Mutating a minibinder against a DUF5666 domain-containing protein

The target is a DUF5666 domain-containing protein from Pseudoalteromonas.

Target sequence: MAIPGLIRNFESDTPLPANRFVAADIGDFMATNATGIQSPILGVTEQGTDKKLRVDVVMTQLAPIELGGDFAGGEYAVSDSEGRAIPLDPAAHTEDTEIHVAGKVLEKGDAGTIVDIHIAPFVIIK

Starting binder sequence: SALAQFYADPEDQEFAAMQEENLRINGLSEADIREFARMAEQALRRMQQEEEPSEEVRRGEMPPHKMYLLTWAFIREKANQ

In silico complex, binder last:
């Protein structure tokens, strides 16, 4: 049996969909949608926000993430403008000073599908 | 694990290990990680002195999102040195 991952409940000022990256927002236990490679990734939404704008965020281990791009398998992922996973392409981000990596997508998947990401946020500072 | 001290539950200690790895990926030494742990402890003590600390902070635990943000800030600081 695998050890369950860390899940924490956050509040959001806006509705957040399921299976998307979320970023830290201002305030204690506040989350917002991730909007790109500069968003400091907390984790992945499980069910999205409820009627009271609370959201469970998976912060460790595996979580299903919606893909915003095609993955070959074994690639690091960053956020697109809607909190979907796109492959990290170092050549595509030469002007960025910080890149927030969300984790690794181990399997092949097409944009618009949902696959597991191994959540392992880290930052690359140029 | 220098950051495990901030968490009682095993899944939270796993999160602490992820933050240590974030530091190592950015080239920080074990001594740097211990320095970060001391700074995080000081930050937690200051948070405990605030007017209404959260339940985690009262128990002496660093909220995971705060730990991540502190890790990020420390990495930025070291990158500028």

All structures and binding effects described here are computed estimates, which experiments would have to confirm.

1. For the E14H variant, the interface is predicted to bind much like that of the starting design, our first reference, which stays in place. In binder helix 1, E14 lies against target Q61 and hydrogen-bonds to it, whereas histidine rests on target T60. A hydrogen bond from binder Y68 to target H100 also disappears, so neither bond seems essential.

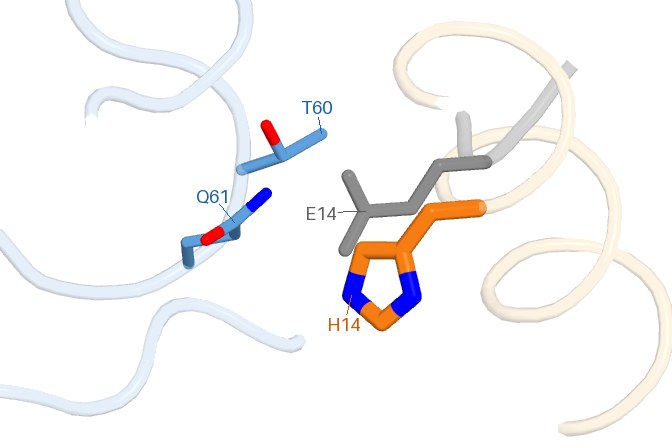
E14H near target T60 and Q61, with the old side chain in gray, the new one in orange and target residues in blue. These views use one predicted model apiece and draw its polar contacts as dashes; the text counts only contacts that most of the models share.

2. If we introduce I75H, the prediction is looser binding, and the mutation is dropped. In binder helix 4, I75 sits against V123 and I125 on a target strand. Histidine cannot be placed reliably, so its contacts are unknown, but a polar ring is plausibly a poor partner for these aliphatic side chains.

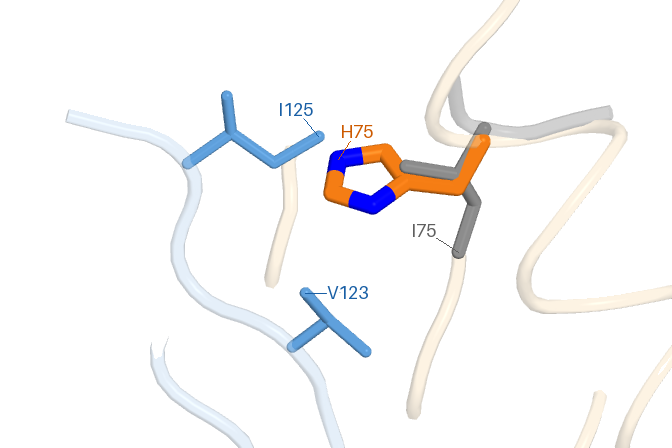
I75H with target V123 and I125.

3. The E56M variant looks, by prediction, like a worse binder than the reference and is set aside. E56, in binder helix 3, forms a salt bridge with target R8. Methionine has no charge to offer the arginine, but its modelled position is uncertain, so we cannot pin the decline on the missing bridge.

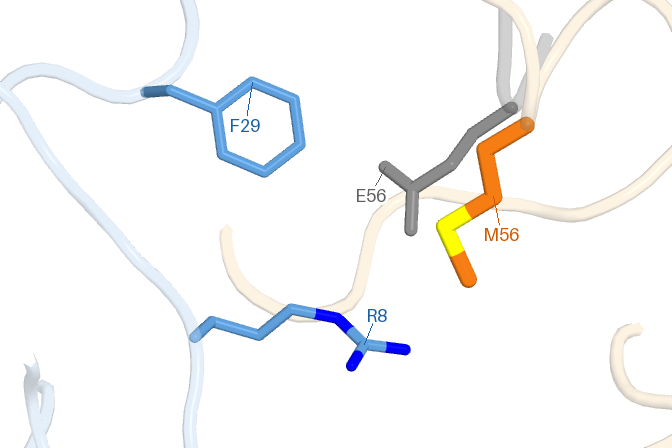
E56M with target R8 and F29.

4. For the P63R variant, computed binding is about the same, and the reference stands. P63, in the binder loop before helix 4, leans on target F29. Arginine keeps that contact and pairs with target D28, while binder K66 loses its own salt bridge to D28. The aspartate has simply changed partners, which may explain why nothing is gained.

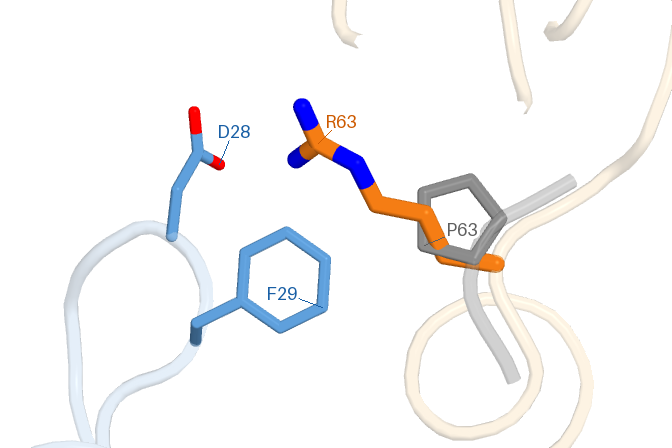
P63R with target D28 and F29.

5. If we introduce A79Y, we can expect weaker binding, so alanine stays. A79, near the end of binder helix 4, only grazes target I125. Tyrosine offers much more surface, but it has no dependable placement in this model, and the contacts leave the result unexplained.

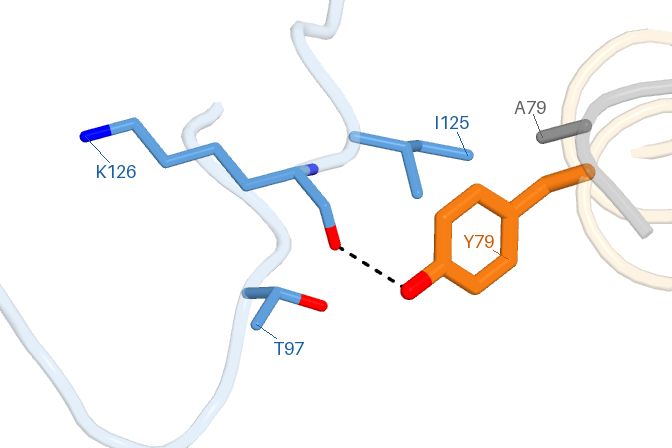
A79Y with target T97, I125 and K126.

6. The P64E variant is predicted to be a poorer binder than the reference and is not kept. P64 begins binder helix 4 and nestles against target L6 and M59. Where the glutamate would lie is unclear. A compact proline suits the first turn of a helix, and a long, charged side chain may fit this nonpolar patch less well.

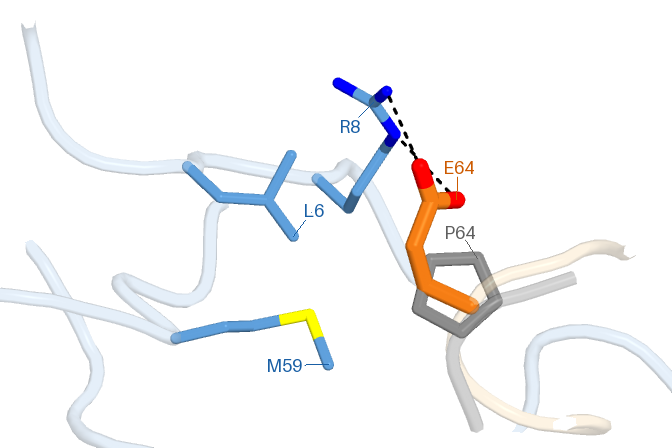
P64E with target L6, R8 and M59.

7. For the I25F variant, the modelled interface binds worse, so isoleucine is retained. I25, in binder helix 1, lies against target F122. Aromatic rings can pack well together, but only with suitable spacing and angles. The new ring has no trustworthy position here, so excess bulk is only a possible cause.

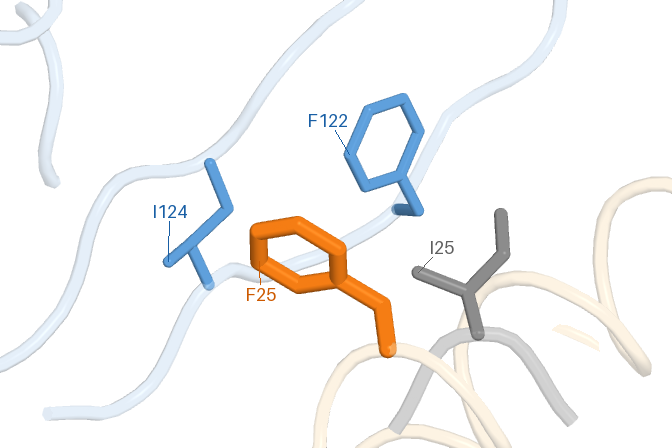
I25F with target F122 and I124.

8. If we introduce W72Y, predicted binding holds steady and the reference is unchanged. W72, in binder helix 4, covers target P40, E98 and H100 and donates a hydrogen bond to E98. Tyrosine does all of this and also reaches target V123, while binder Y68 loses its hydrogen bond to target H100. One aromatic donor apparently stands in for another.

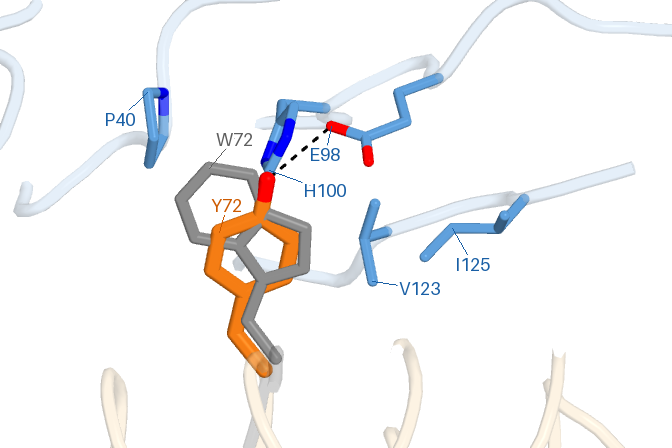
W72Y with target P40, E98, H100 and V123.

9. The D12E variant looks like a far better binder in the predictions, and it becomes the reference. Both acids form a salt bridge from binder helix 1 to target R8, but glutamate is a methylene longer. Binder P10 now meets target I3, binder E11 meets target P4, and binder Y68 touches target I41 while losing its hydrogen bond to target H100. The added reach may let the helix settle against the target's N-terminal segment with the bridge intact.

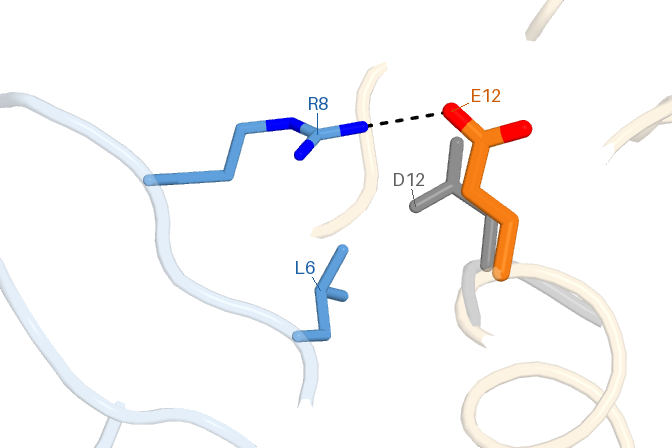
D12E with target L6 and R8.

10. For the W72I variant, the interface is predicted to bind better, and the mutation joins D12E in the reference. Isoleucine still touches target P40 and H100 but gives up tryptophan's packing and hydrogen bond with target E98. Nearby, binder Y68 gains contact with target L42. Since tyrosine at 72 made no difference earlier, a smaller, aliphatic side chain may be what lets helix 4 seat more snugly.

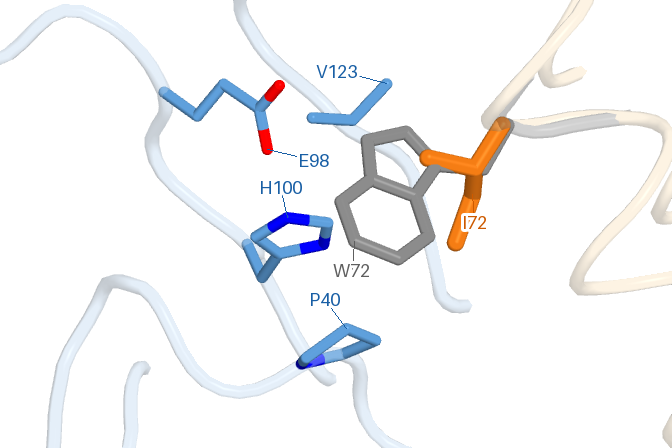
W72I with target P40, E98, H100 and V123.

11. If we introduce E14A, we expect little change in binding, and the reference keeps glutamate. Alanine loses the interactions with target Q61 and finds no lasting partner. Other contacts rearrange: binder E12 gains target L6, binder P10 leaves target I3, and binder N22 moves its hydrogen bond from the backbone of target V123 to that of P121. Together with E14H, this suggests that position 14 contributes little.

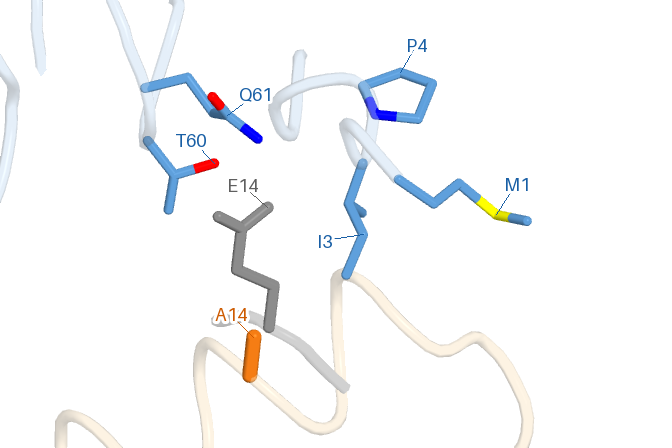
E14A with target I3, P4, T60 and Q61.

12. The P64I variant is computed to be a far worse binder than the reference and is rejected. Isoleucine retains proline's contacts with target L6 and M59 and also presses on target R8. Despite some gains elsewhere, binder P10, E11 and E14 lose interactions with target I3, P4 and Q61, respectively. A bulky, branched residue here may disturb the seating of helix 1, so more local contact need not mean a better interface.

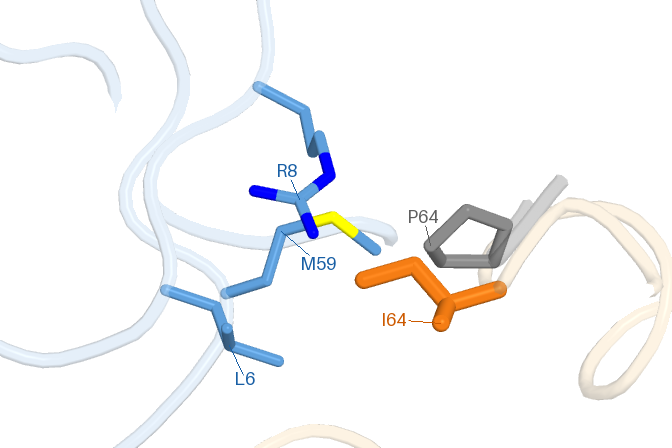
P64I with target L6, R8 and M59.

13. For the A79Y variant, now built on D12E and W72I, predicted binding is essentially unchanged, and alanine stays. In this reference, binder A79 already rests on target I125, and tyrosine finds no further partner. The same mutation was unfavorable in round 5, which shows that an effect can depend on the rest of the design.

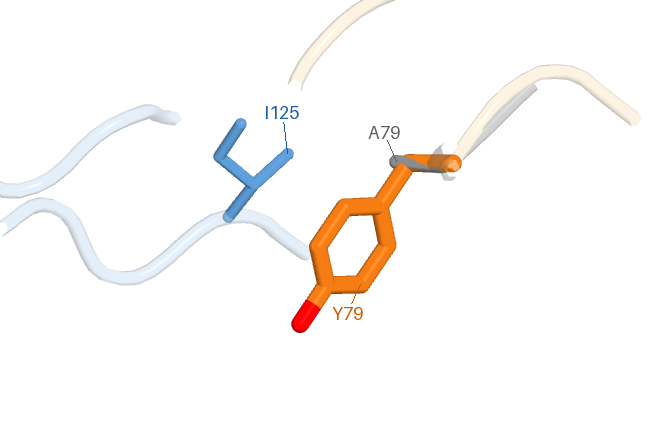
A79Y with target I125.

14. If we introduce Y68D, computed binding stays about level, so the reference holds. Y68, in binder helix 4, spreads over target P40, I41, L42 and P121 and hydrogen-bonds to the I41 backbone. Aspartate merely brushes I41, and binder R76 stops packing against target E98. That so much contact can go at no evident cost suggests that the large ring brings little net benefit.

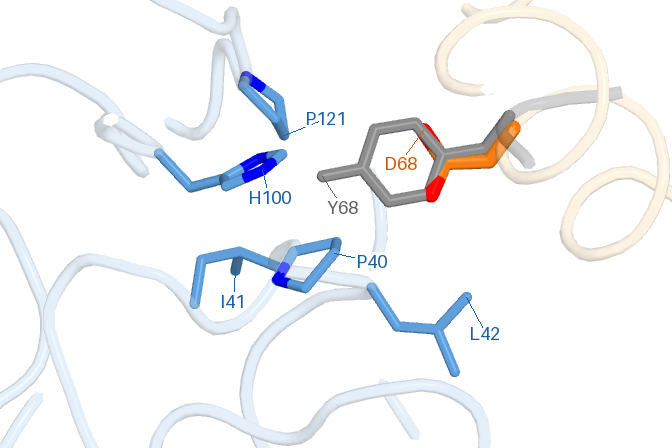
Y68D with target P40, I41, L42 and P121.

15. The F15R variant comes out as a weaker predicted binder than the reference and is discarded. F15, in binder helix 1, lies on target L6, M59 and T60. Arginine loses L6, keeps the others, and hydrogen-bonds to the backbone of target L42 and M59. Binder E11 shifts to new partners, and binder P10 leaves target I3. The added hydrogen bonds probably do not repay the cost of putting a charge in a largely nonpolar site.

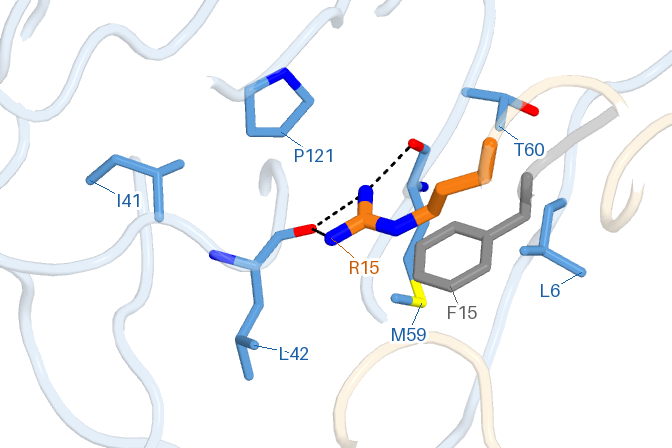
F15R with target L6, L42, M59 and T60.

16. For the H65V variant, the modelled interface binds about as well as before, and histidine is kept. H65, in binder helix 4, contacts target F10 and F29, whereas valine contacts target F10 and L42. Binder P63 and P64 also lose touch with target F29 and M59, respectively. The new aliphatic contact may roughly offset these losses.

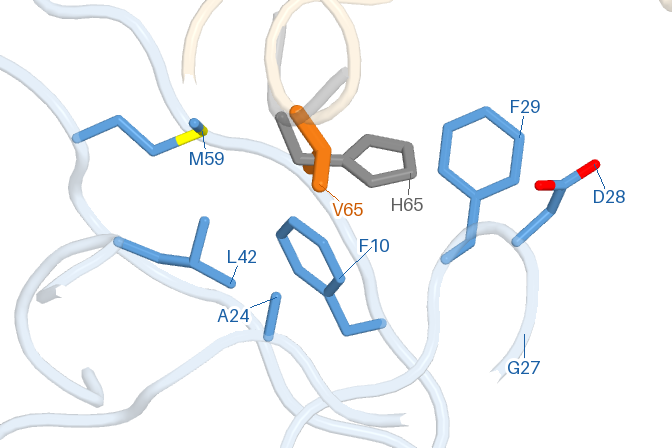
H65V with target F10, F29 and L42.

17. If we introduce P64D, the prediction is steady binding, and proline remains. Aspartate keeps target L6, loses target M59 and forms a salt bridge with target R8, while binder E56 loses its bridge to that arginine. As in round 4, one charge pair replaces another. Glutamate and isoleucine both fared badly here, so size may matter more than charge, although glutamate was tried on an earlier reference.

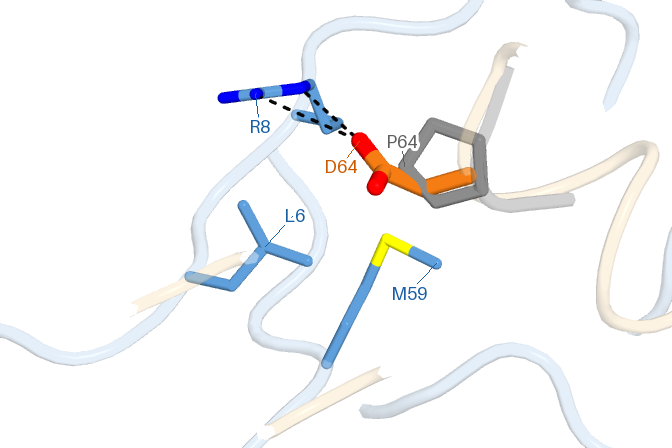
P64D with target L6, R8 and M59.

18. The A37V variant looks like neither a better nor a worse binder in the predictions and is not adopted. Position 37 lies in binder helix 2, where neither residue makes sustained contact with the target. Binder P64 loses target M59, and the bridge from binder E56 to target R8 lapses without evident penalty. The decline with E56M may therefore involve more than that bridge.

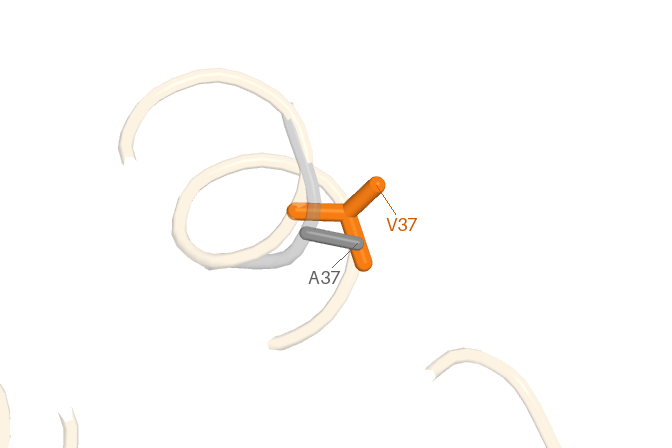
A37V, with no target residue close enough to be drawn.

19. For the Y68I variant, the interface is predicted to bind better, and this becomes the reference. Of tyrosine's target partners, isoleucine keeps only L42, and the hydrogen bond to the target I41 backbone goes. Binder H65 gains target L42, while binder F15 loses target M59. Removing the ring with aspartate was neutral, so the benefit plausibly comes from a side chain that is both compact and hydrophobic beside the leucine.

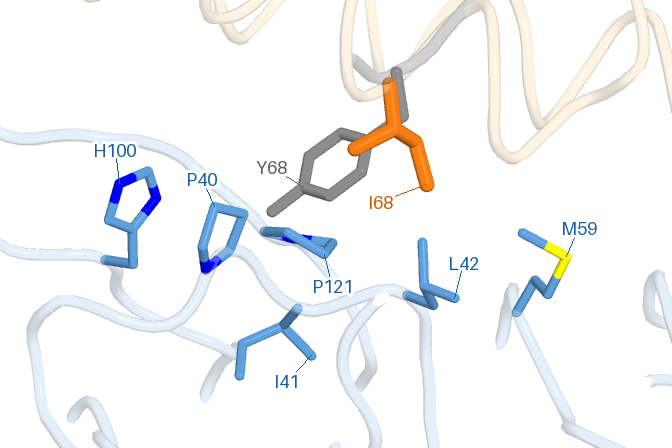
Y68I with target P40, I41, L42 and P121.

The best design overall carries D12E, Y68I and W72I. It is predicted to bind far better than the starting design, and its interface is modelled with confidence.

Final binder sequence: SALAQFYADPEEQEFAAMQEENLRINGLSEADIREFARMAEQALRRMQQEEEPSEEVRRGEMPPHKMILLTIAFIREKANQ

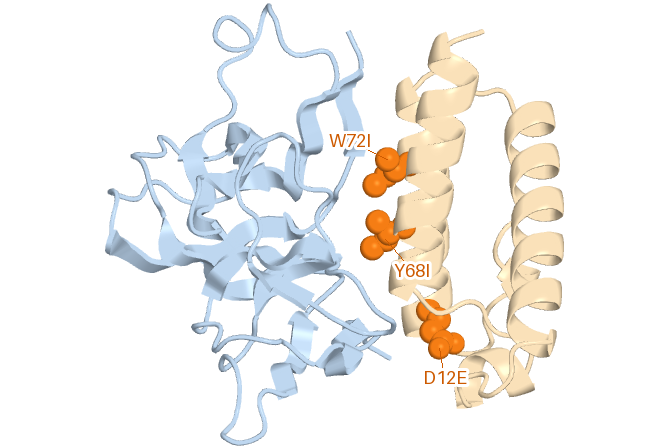
The whole final complex, with the target in pale blue, the binder in pale orange and the side chains that differ from the start as orange spheres.

What does this target want from a binder? The predictions favor a largely hydrophobic interface carried by binder helices 1 and 4, supported by well-placed charges. In helix 1, they strongly prefer glutamate to aspartate at 12, opposite target R8. They also favor phenylalanine at 15, against target L6 and T60, and isoleucine at 25, against target F122. Binder N22 and N26 hydrogen-bond to the backbone of target V123, though neither was varied.

In helix 4, the predictions favor a small residue such as proline at 64 and isoleucines at 68, 72 and 75. Binder I68 meets target L42, I72 meets target P40 and H100, and I75 meets target V123 and I125. Around these, binder E56, K66 and R76 pair with target R8, D28 and E98, respectively. Glutamate is preferred to methionine at 56, while 66 and 76 remain untested. Binder positions 14, 37, 63 and 65 tolerate the mutations tried.

The predictions argue against larger side chains at binder positions 25 and 64, arginine at 15 and histidine at 75, and tyrosine at 79 is neutral at best. Salt bridges that merely displace existing ones bring no computed gain. On this surface, the modelled fit of a side chain appears to count for more than the number of residues it touches.